# Reading a minibinder interface on a tetrapyrrole methylase domain

The surface covered by the binder spanned helices, an exposed strand and neighboring loops, and mixed nonpolar patches with charged side chains. It belonged to a tetrapyrrole methylase domain-containing protein from Eubacteriales. All structures and changes in binding described here came from computation, not experiment.

Target sequence: MEKIKVIGVGPGGKDYLLPVAQKAIEEAEILVGGHRALALFNQLKKEKRVIDARLENVAAFLNQNKGKKVAVLVSGDPGLYSFLDYLLKHFGEEEIEVIPGLSPVQVAFARARMSWQDAVIISLQGREKEKMLACVVTPAVKESPKVALLTDQDMPPQKIAAYLLAQGVAQKIMLIGDNLSYPQERFVRASLAQVPQLKEQFDNCVVLITNG

Starting minibinder, 63 residues: GRRLIFVIQFFQNYGKIFARLRFRDKDGKVSTEDLPNLYSEGKDDKPLSEMLDEIERLYKESQ

Modelled complex:
């Protein structure tokens, strides 16, 4: 009768972990998650299982441990493109409890002091990044005044900006949220033309592309 | 016919590939449609490439 708790751990900063999430994690016997999410709790001496590319092995592990309090940790919020979608496909919704977390997209728009209910949201934290830029990102930026991109170090803001400029995108502002919620957070505002010249090395970013 | 305006949501996480598209018809009416979800295992890029190819095809539809 133990439900699997799918817990959003927020964008990574400790102040952005909800107390309800902390309590549920402390009560869990087993923590399941990606490397980054699990690393937030290295100080907890609990059984840990990494979500790797063989997702069926993770599902089998969860089935083998149905009698235990299992917490599945997801970065940000489970409702935004997380492992929750996989779990709902393979388990009944009565077997799952969800605890929300703060999305890094929410934090980026908060820093920008902009509403975001009308934003286009695209993840570049996957494969085929060049084709994604051409087919998905560029048309969205040309058509929408609010595009949020989830990036990583393999497709930094400078490369994205250079590509968009080469495609004839003009009169856009890029807002770069690097390490949002961490003490070393940076939030940089620049015109699209200025971004390729930025000297900062960015890590995992939320990039907002707006009209100004 | 209808024309693809742009992709309003796209993600590729945990073996699921999802795209939400916005279209405009000949009357100027806007509609939203999700492409069928595609699923990949491990490092197989074929499902992602297939979805991106479909998006390209939709952009290039004549008229």
């Amino acid at each position: 009768m133990e439900k699997i708790k799918v817990i959003g751990v927020g964008p990574g900063g400790k102040d952005y972990l909800l107390p309800v999430a902390q309590k549920a994690i402390e009560e869990a016997e087993i923590l399941v998650g990606g490397h980054r999410a699990l690393a937030l709790f290295n100080q907890l001496k609990k059984e840990k299982r990494v979500i790797d590319a063989r997702l069926e092995n993770v599902a089998a592990f969860l089935n083998q441990n149905k009698g235990k309090k299992v917490a599945v940790l997801v970065s940000g919020d489970p409702g935004l493109y997380s492992f929750l979608d996989y779990l709902l496909k393979h388990f009944g919704e009565e077997e799952i409890e969800v605890i929300p977390g703060l999305s890094p997209v929410q934090v980026a728009f908060a820093r920008a002091r902009m509403s975001w209910q009308d934003a286009v949201i695209i993840s570049l934290q996957g494969r085929e990044k060049e084709k994604m830029l051409a087919c998905v990102v560029t048309p969205a930026v040309k058509e929408s005044p609010k595009v949020a991109l989830l990036t990583d170090q393999d497709m930094p803001p400078q490369k994205i900006a250079a590509y968009l400029l080469a495609q004839g995108v003009a009169q856009k502002i890029m807002l770069i949220g690097d390490n949002l919620s961490y003490p070393q957070e940076r939030f940089v505002r620049a015109s699209l033309a200025q971004v390729p010249q930025l000297k900062e090395q960015f890590d995992n970013c939320v990039v907002l592309i707006t009209n100004g | 016919g209808r024309r693809l305006i742009f992709v309003i949501q796209f993600f590729q996480n945990y073996g699921k590939i999802f795209a939400r598209l916005r279209f405009r018809d000949k009357d100027g009416k806007v509609s939203t449609e999700d492409l069928p979800n595609l699923y990949s295992e491990g490092k197989d890029d074929k499902p992602l490439s297939e979805m991106l190819d479909e998006i390209e095809r939709l952009y290039k539809e004549s008229q």

Each step made one swap in the binder and was compared with the running best, initially the starting design, which could not be placed reliably on the target.

## 1. Tyrosine 14 to arginine

Replacing loop residue tyrosine 14 with arginine was expected to reduce affinity, so tyrosine stayed. The swap traded an aromatic ring for a flexible, charged chain, but neither design had a dependable pose to explain the result.

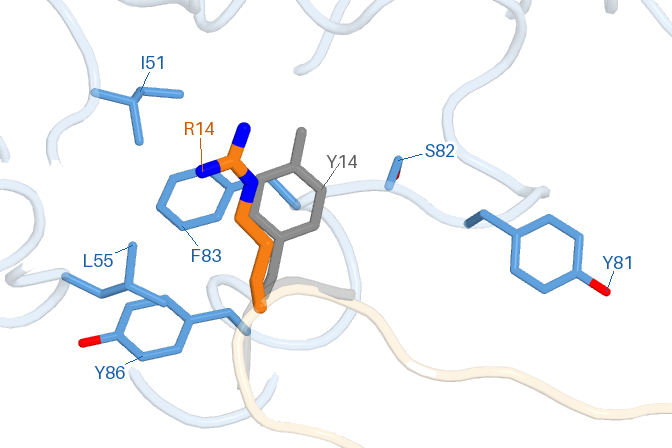
Binder tyrosine 14 (gray) to arginine (orange), with target residues including Leu55, Ser82 and Phe83 in blue. The close-ups each come from a single predicted structure, whose polar contacts are dashed; a bond that most other predictions lack is treated as absent in the text.

## 2. Leucine 52 to lysine

Predicted affinity fell when helix residue leucine 52 became lysine, and the swap was dropped. Charge can be costly at a nonpolar position, though with both poses uncertain this remained a guess.

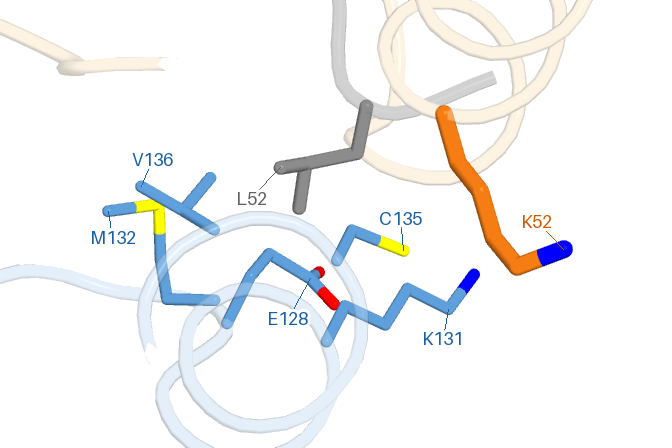
Leucine 52 to lysine, with target Glu128, Lys131 and Met132.

## 3. Serine 49 to asparagine

Changing serine 49 to asparagine, in the same helix, was expected to enhance affinity greatly and gave a new running best. A credible pose emerged, with Asn49 hydrogen-bonded to target Glu128 and Lys131 and resting against Glu128. An amide reaches farther than serine's hydroxyl and both donates and accepts hydrogen bonds, which probably suited these oppositely charged partners.

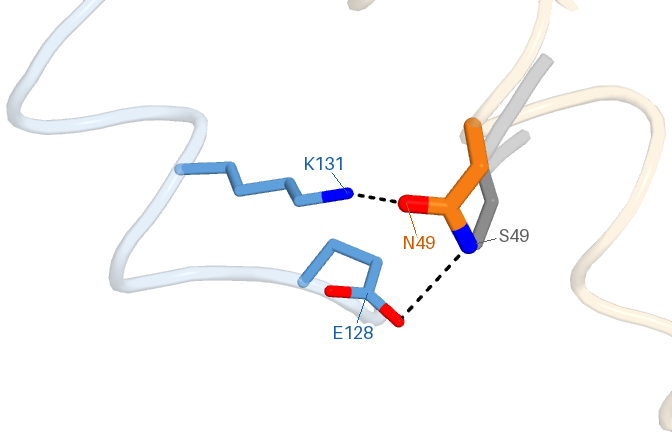
Serine 49 to asparagine, with target Glu128 and Lys131.

## 4. Phenylalanine 6 to tyrosine

Swapping phenylalanine 6 for tyrosine in the first strand left expected affinity essentially unchanged, so phenylalanine remained. Both rings lay against target Val120, Pro139, Ala140 and Glu143, although tyrosine lost the contact with Ser144. The added hydroxyl found no target hydrogen bond.

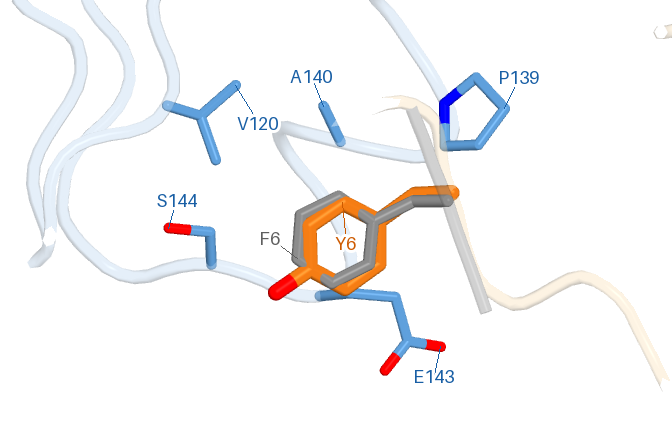
Phenylalanine 6 to tyrosine, with target Val120, Pro139, Ala140 and Glu143.

## 5. Lysine 16 to methionine

Turning loop residue lysine 16 into methionine was expected to reduce affinity sharply, and lysine was kept. Methionine still touched target Asp85 but could not reproduce lysine's salt bridge, suggesting that a positive charge was useful there. Binder Asn49 also lost its hydrogen bond to target Glu128.

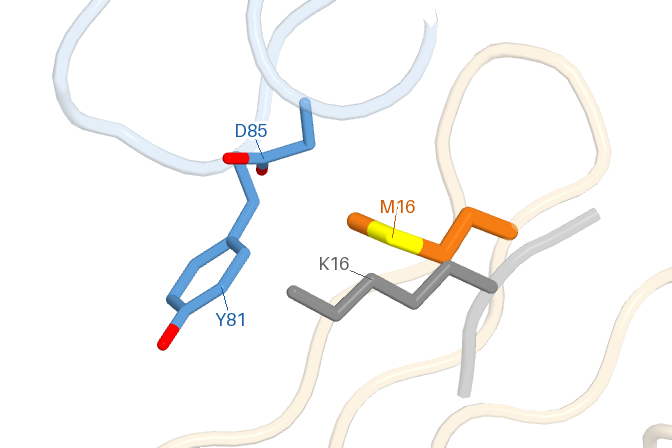
Lysine 16 to methionine, with target Tyr81 and Asp85.

## 6. Tyrosine 14 to valine

A large predicted loss of affinity followed the swap of tyrosine 14 to valine, which was discarded. Tyrosine had nestled against target Leu55, Ser82 and Phe83, whereas the valine design had no reliable pose. With arginine also disfavored, this largely nonpolar patch seemed to need a broad ring.

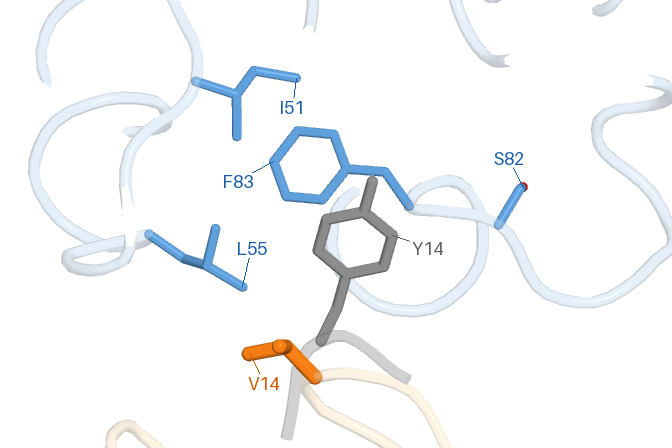
Tyrosine 14 to valine, with target Leu55, Ser82 and Phe83.

## 7. Aspartate 44 to asparagine

Converting loop residue aspartate 44 to asparagine was expected to leave affinity about the same, and the running best stood. The backbone of Asp44 had hydrogen-bonded to target Arg127, while Asn44 made no consistent contact. Apparently neither that bond nor the charge was essential.

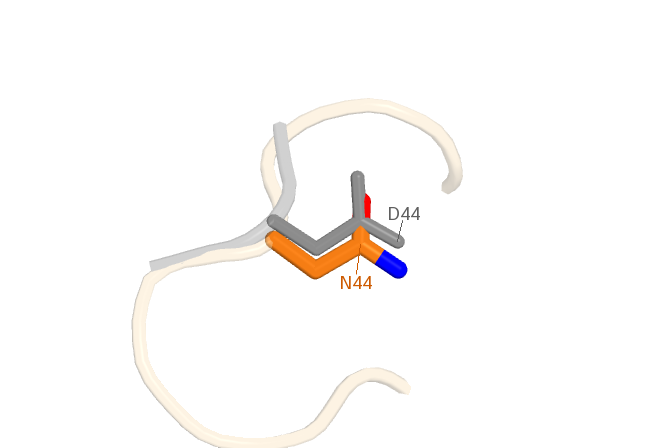
Aspartate 44 to asparagine, with no target residue near enough to draw.

## 8. Tyrosine 59 to valine

Shortening helix residue tyrosine 59 to valine was expected to reduce affinity substantially, so tyrosine was retained. Its ring had rested on target Pro139, while valine only grazed Cys135. Aromatic rings pack well against proline, and valine probably lacked the reach. The bond from binder Asn49 to target Glu128 also disappeared.

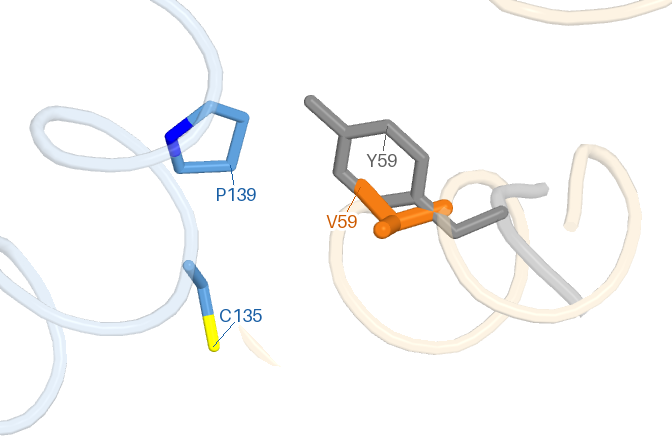
Tyrosine 59 to valine, with target Cys135 and Pro139.

## 9. Glutamine 9 to leucine

Expected affinity dropped steeply when glutamine 9, in the first strand, became leucine, and the swap was set aside. Glutamine had hydrogen-bonded to target Tyr81, which leucine's side chain cannot do, and the new pose was unreliable. The position seemed to prefer a polar group.

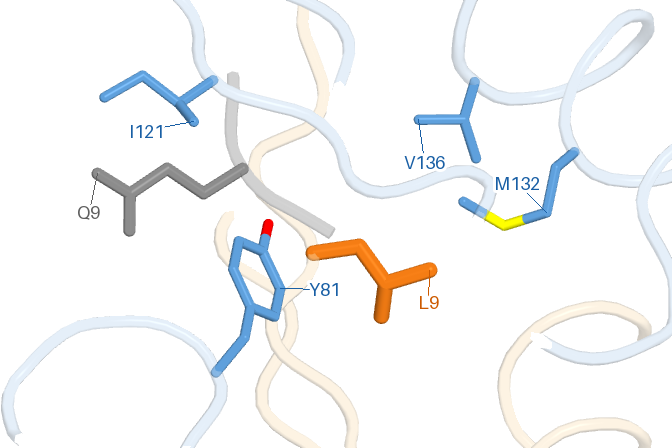
Glutamine 9 to leucine, with target Tyr81, Ile121, Met132 and Val136.

## 10. Isoleucine 8 to serine

Exchanging isoleucine 8 for serine in that strand was expected to enhance affinity, and this design became the running best. Serine gave up packing on target Val120 but kept the backbone hydrogen bond with Ile121.

Elsewhere, binder Asn13 gained hydrogen bonds to target Asp85 and the Ser82 backbone, and binder Leu52 met target Glu128. The bond from binder Gln9 to target Tyr81 vanished, as did binder Phe10's backbone bond to target Ile121. A smaller side chain may have let the binder settle differently.

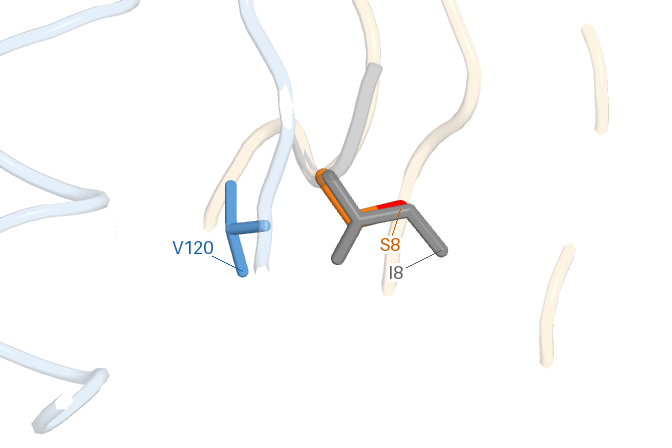
Isoleucine 8 to serine, with target Val120.

## 11. Lysine 16 to methionine

In this background, swapping lysine 16 for methionine was expected to reduce affinity, and lysine stayed. Here lysine only brushed target Asp85, so a broken salt bridge could not be the explanation. Methionine packed against Asp85, while binder Asn13 lost its bonds to target Ser82 and Asp85. Both tests suggested that this acidic neighborhood preferred a positive side chain to a nonpolar one.

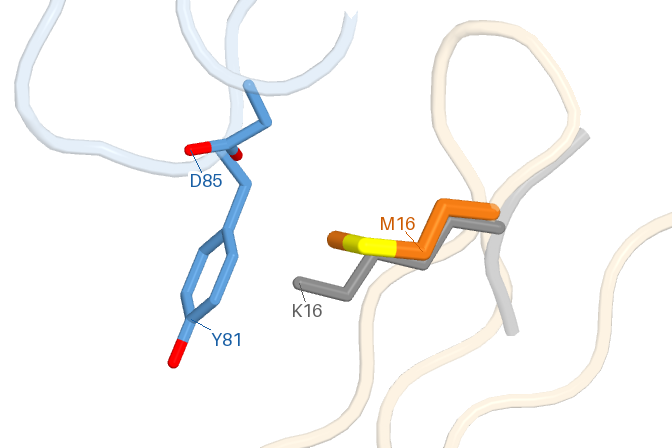
Lysine 16 to methionine, with target Tyr81 and Asp85.

## 12. Phenylalanine 18 to tyrosine

Predicted affinity rose when phenylalanine 18, in the second strand, became tyrosine, and the swap joined the running best. Neither ring made lasting contact with the target, so the effect was probably indirect. Binder Gln12 gained packing on target Arg127, and binder Lys16 formed a salt bridge with target Asp85, although binder Asn13 lost contacts with target Tyr81 and Ser82.

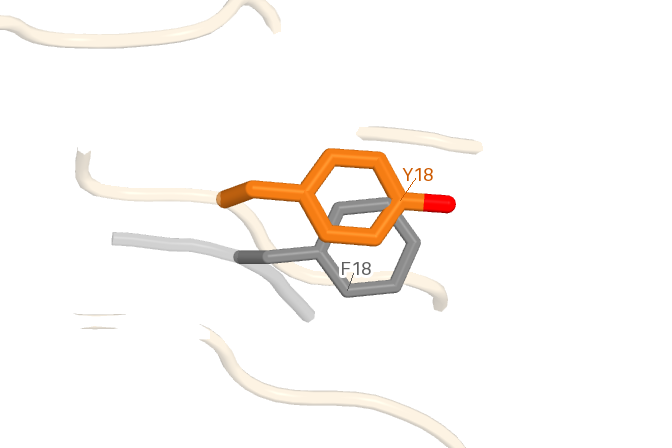
Phenylalanine 18 to tyrosine, with no target residue near enough to draw.

## 13. Phenylalanine 6 to tyrosine

This time, changing phenylalanine 6 to tyrosine was expected to reduce affinity greatly, and it was rejected. The ring kept the same partners, so local contacts did not explain the loss. Farther away, binder Gln12 left target Arg127 and binder Tyr59 left target Cys135. A swap that had been neutral in step 4 thus proved dependent on its background.

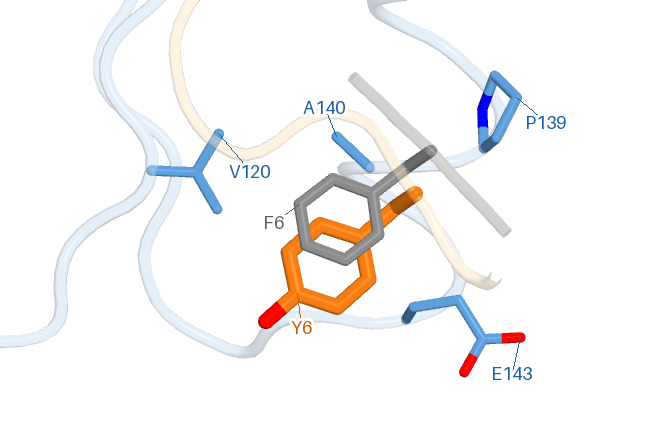
Phenylalanine 6 to tyrosine, with target Val120, Pro139, Ala140 and Glu143.

## 14. Tyrosine 59 to arginine

Replacing tyrosine 59 with arginine brought a large expected reduction in affinity, leaving the running best unchanged. Arginine preserved tyrosine's contact with target Pro139 and its hydrogen bond to the Cys135 backbone, but not its packing on Cys135. Taken with valine, this suggested that the ring's shape mattered as well as its reach.

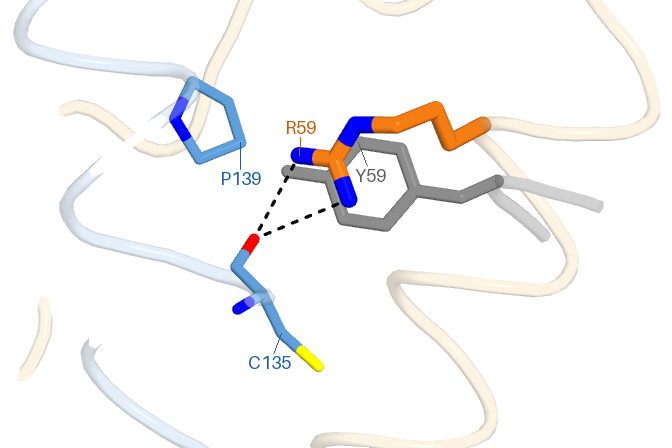
Tyrosine 59 to arginine, with target Cys135 and Pro139.

## 15. Isoleucine 5 to leucine

The swap of isoleucine 5 to leucine, in the first strand, was expected to reduce affinity and was not kept. Both residues leaned on target Glu143, so the contacts offered little explanation. Isoleucine, which branches close to the backbone, may simply have supported the strand better.

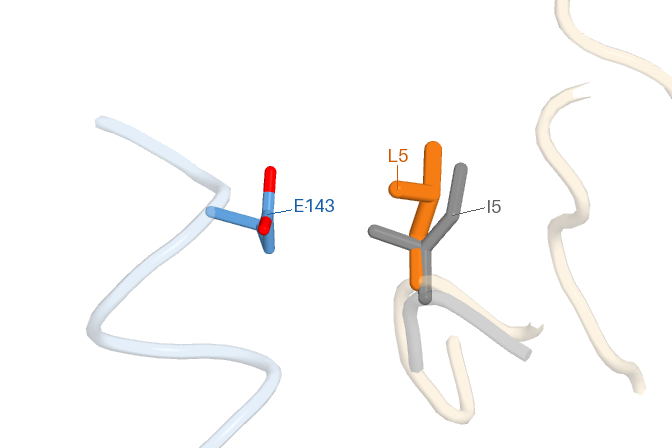
Isoleucine 5 to leucine, with target Glu143.

## 16. Lysine 43 to asparagine

When loop residue lysine 43 became asparagine, predicted affinity fell sharply, so lysine remained. Its backbone had hydrogen-bonded to target Arg127, and asparagine both bonded to and packed against that residue. However, binder Gln12 lost Arg127 and binder Tyr59 lost target Cys135, which may have outweighed the local gain.

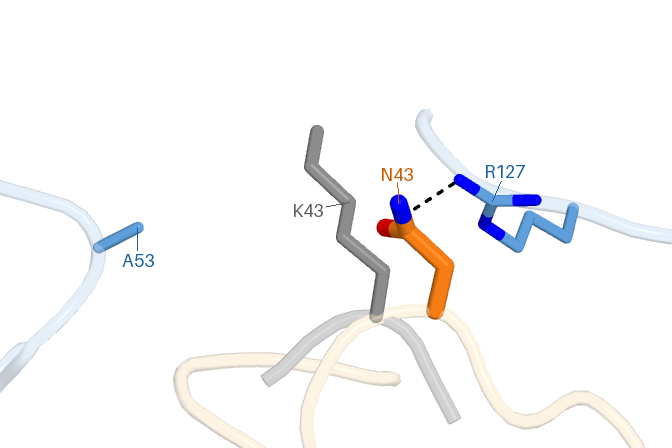
Lysine 43 to asparagine, with target Ala53 and Arg127.

## 17. Arginine 3 to lysine

Changing arginine 3 to lysine in the first strand was expected to reduce affinity markedly, and arginine stayed. The charge was conserved and neither residue consistently touched the target. Binder Tyr59 lost its hold on target Cys135, but the contacts did not reveal why.

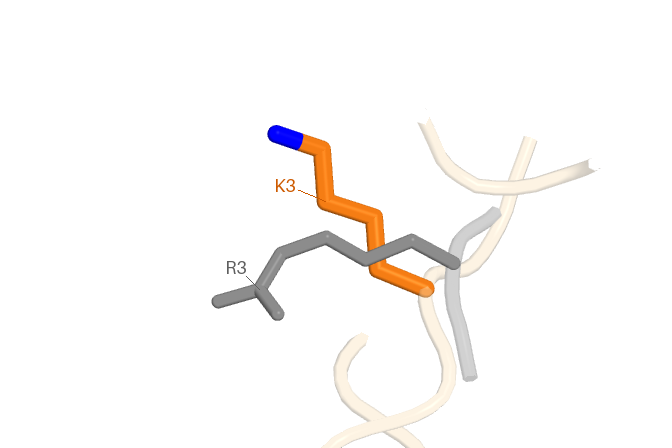
Arginine 3 to lysine, with no target residue near enough to draw.

## 18. Glycine 15 to serine

A steep fall in affinity was predicted for swapping loop residue glycine 15 to serine, so glycine was retained. Glycine had skimmed target Leu55, whereas serine skimmed Tyr86. Binder Gln12 lost its packing on target Arg127, and binder Asn49 its bond to target Lys131. Glycine permits backbone angles that other residues resist, and the loop holding Tyr14 may have needed them.

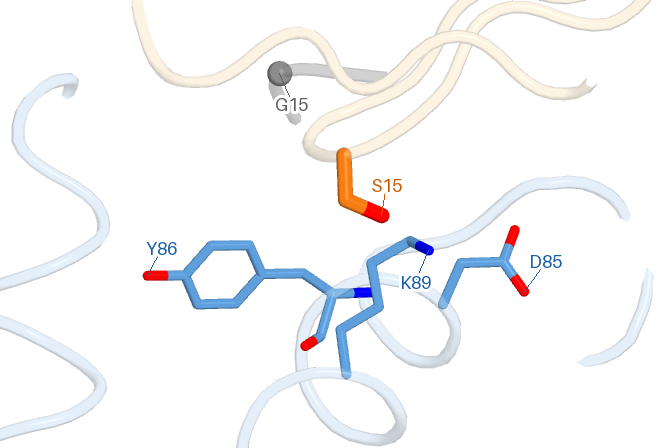
Glycine 15 to serine, with target Asp85, Tyr86 and Lys89.

## What the predictions favored

The overall best came from step 12 and carried serine 49 to asparagine, isoleucine 8 to serine and phenylalanine 18 to tyrosine. It had a confidently modelled interface and a far higher expected affinity than the start.

Final sequence: GRRLIFVSQFFQNYGKIYARLRFRDKDGKVSTEDLPNLYSEGKDDKPLNEMLDEIERLYKESQ

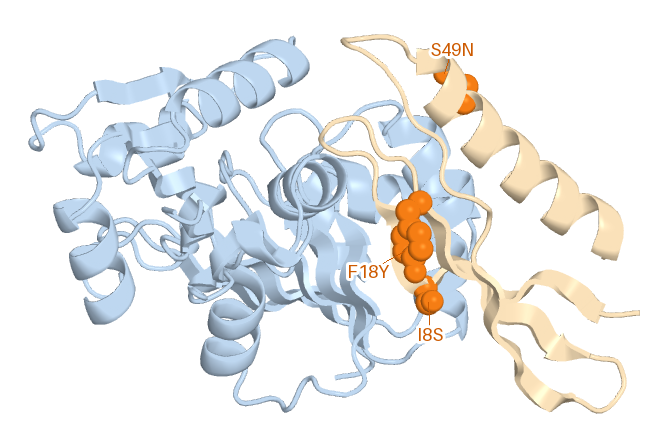
The final complex, with the target pale blue, the binder pale orange and the changed side chains as orange spheres.

The predictions favored aromatic rings at separate sites: binder Tyr14 against target Leu55, Ser82, Phe83 and Tyr86, binder Tyr59 against target Cys135 and Pro139, and binder Phe6 against target Val120, Pro139 and Ala140. Polar sites favored matching partners, with binder Asn49 bridging target Glu128 and Lys131, and binder Lys16 facing target Asp85. Target Arg127 was held by binder Gln12, Lys43 and Asp45, with nonpolar Leu48 and Leu52 packing on or near it.

In supporting positions, the predictions preferred Arg3, Ile5, a small Ser8, a polar Gln9, a flexible Gly15 and Tyr18. They argued against removing the rings at binder positions 14 and 59, making 9 or 16 nonpolar, charging 52, or trading Lys43 for asparagine. Added backbone hydrogen bonds to target Ile121 accompanied several disfavored swaps, so the predictions favored preserving the whole interface over collecting individual contacts.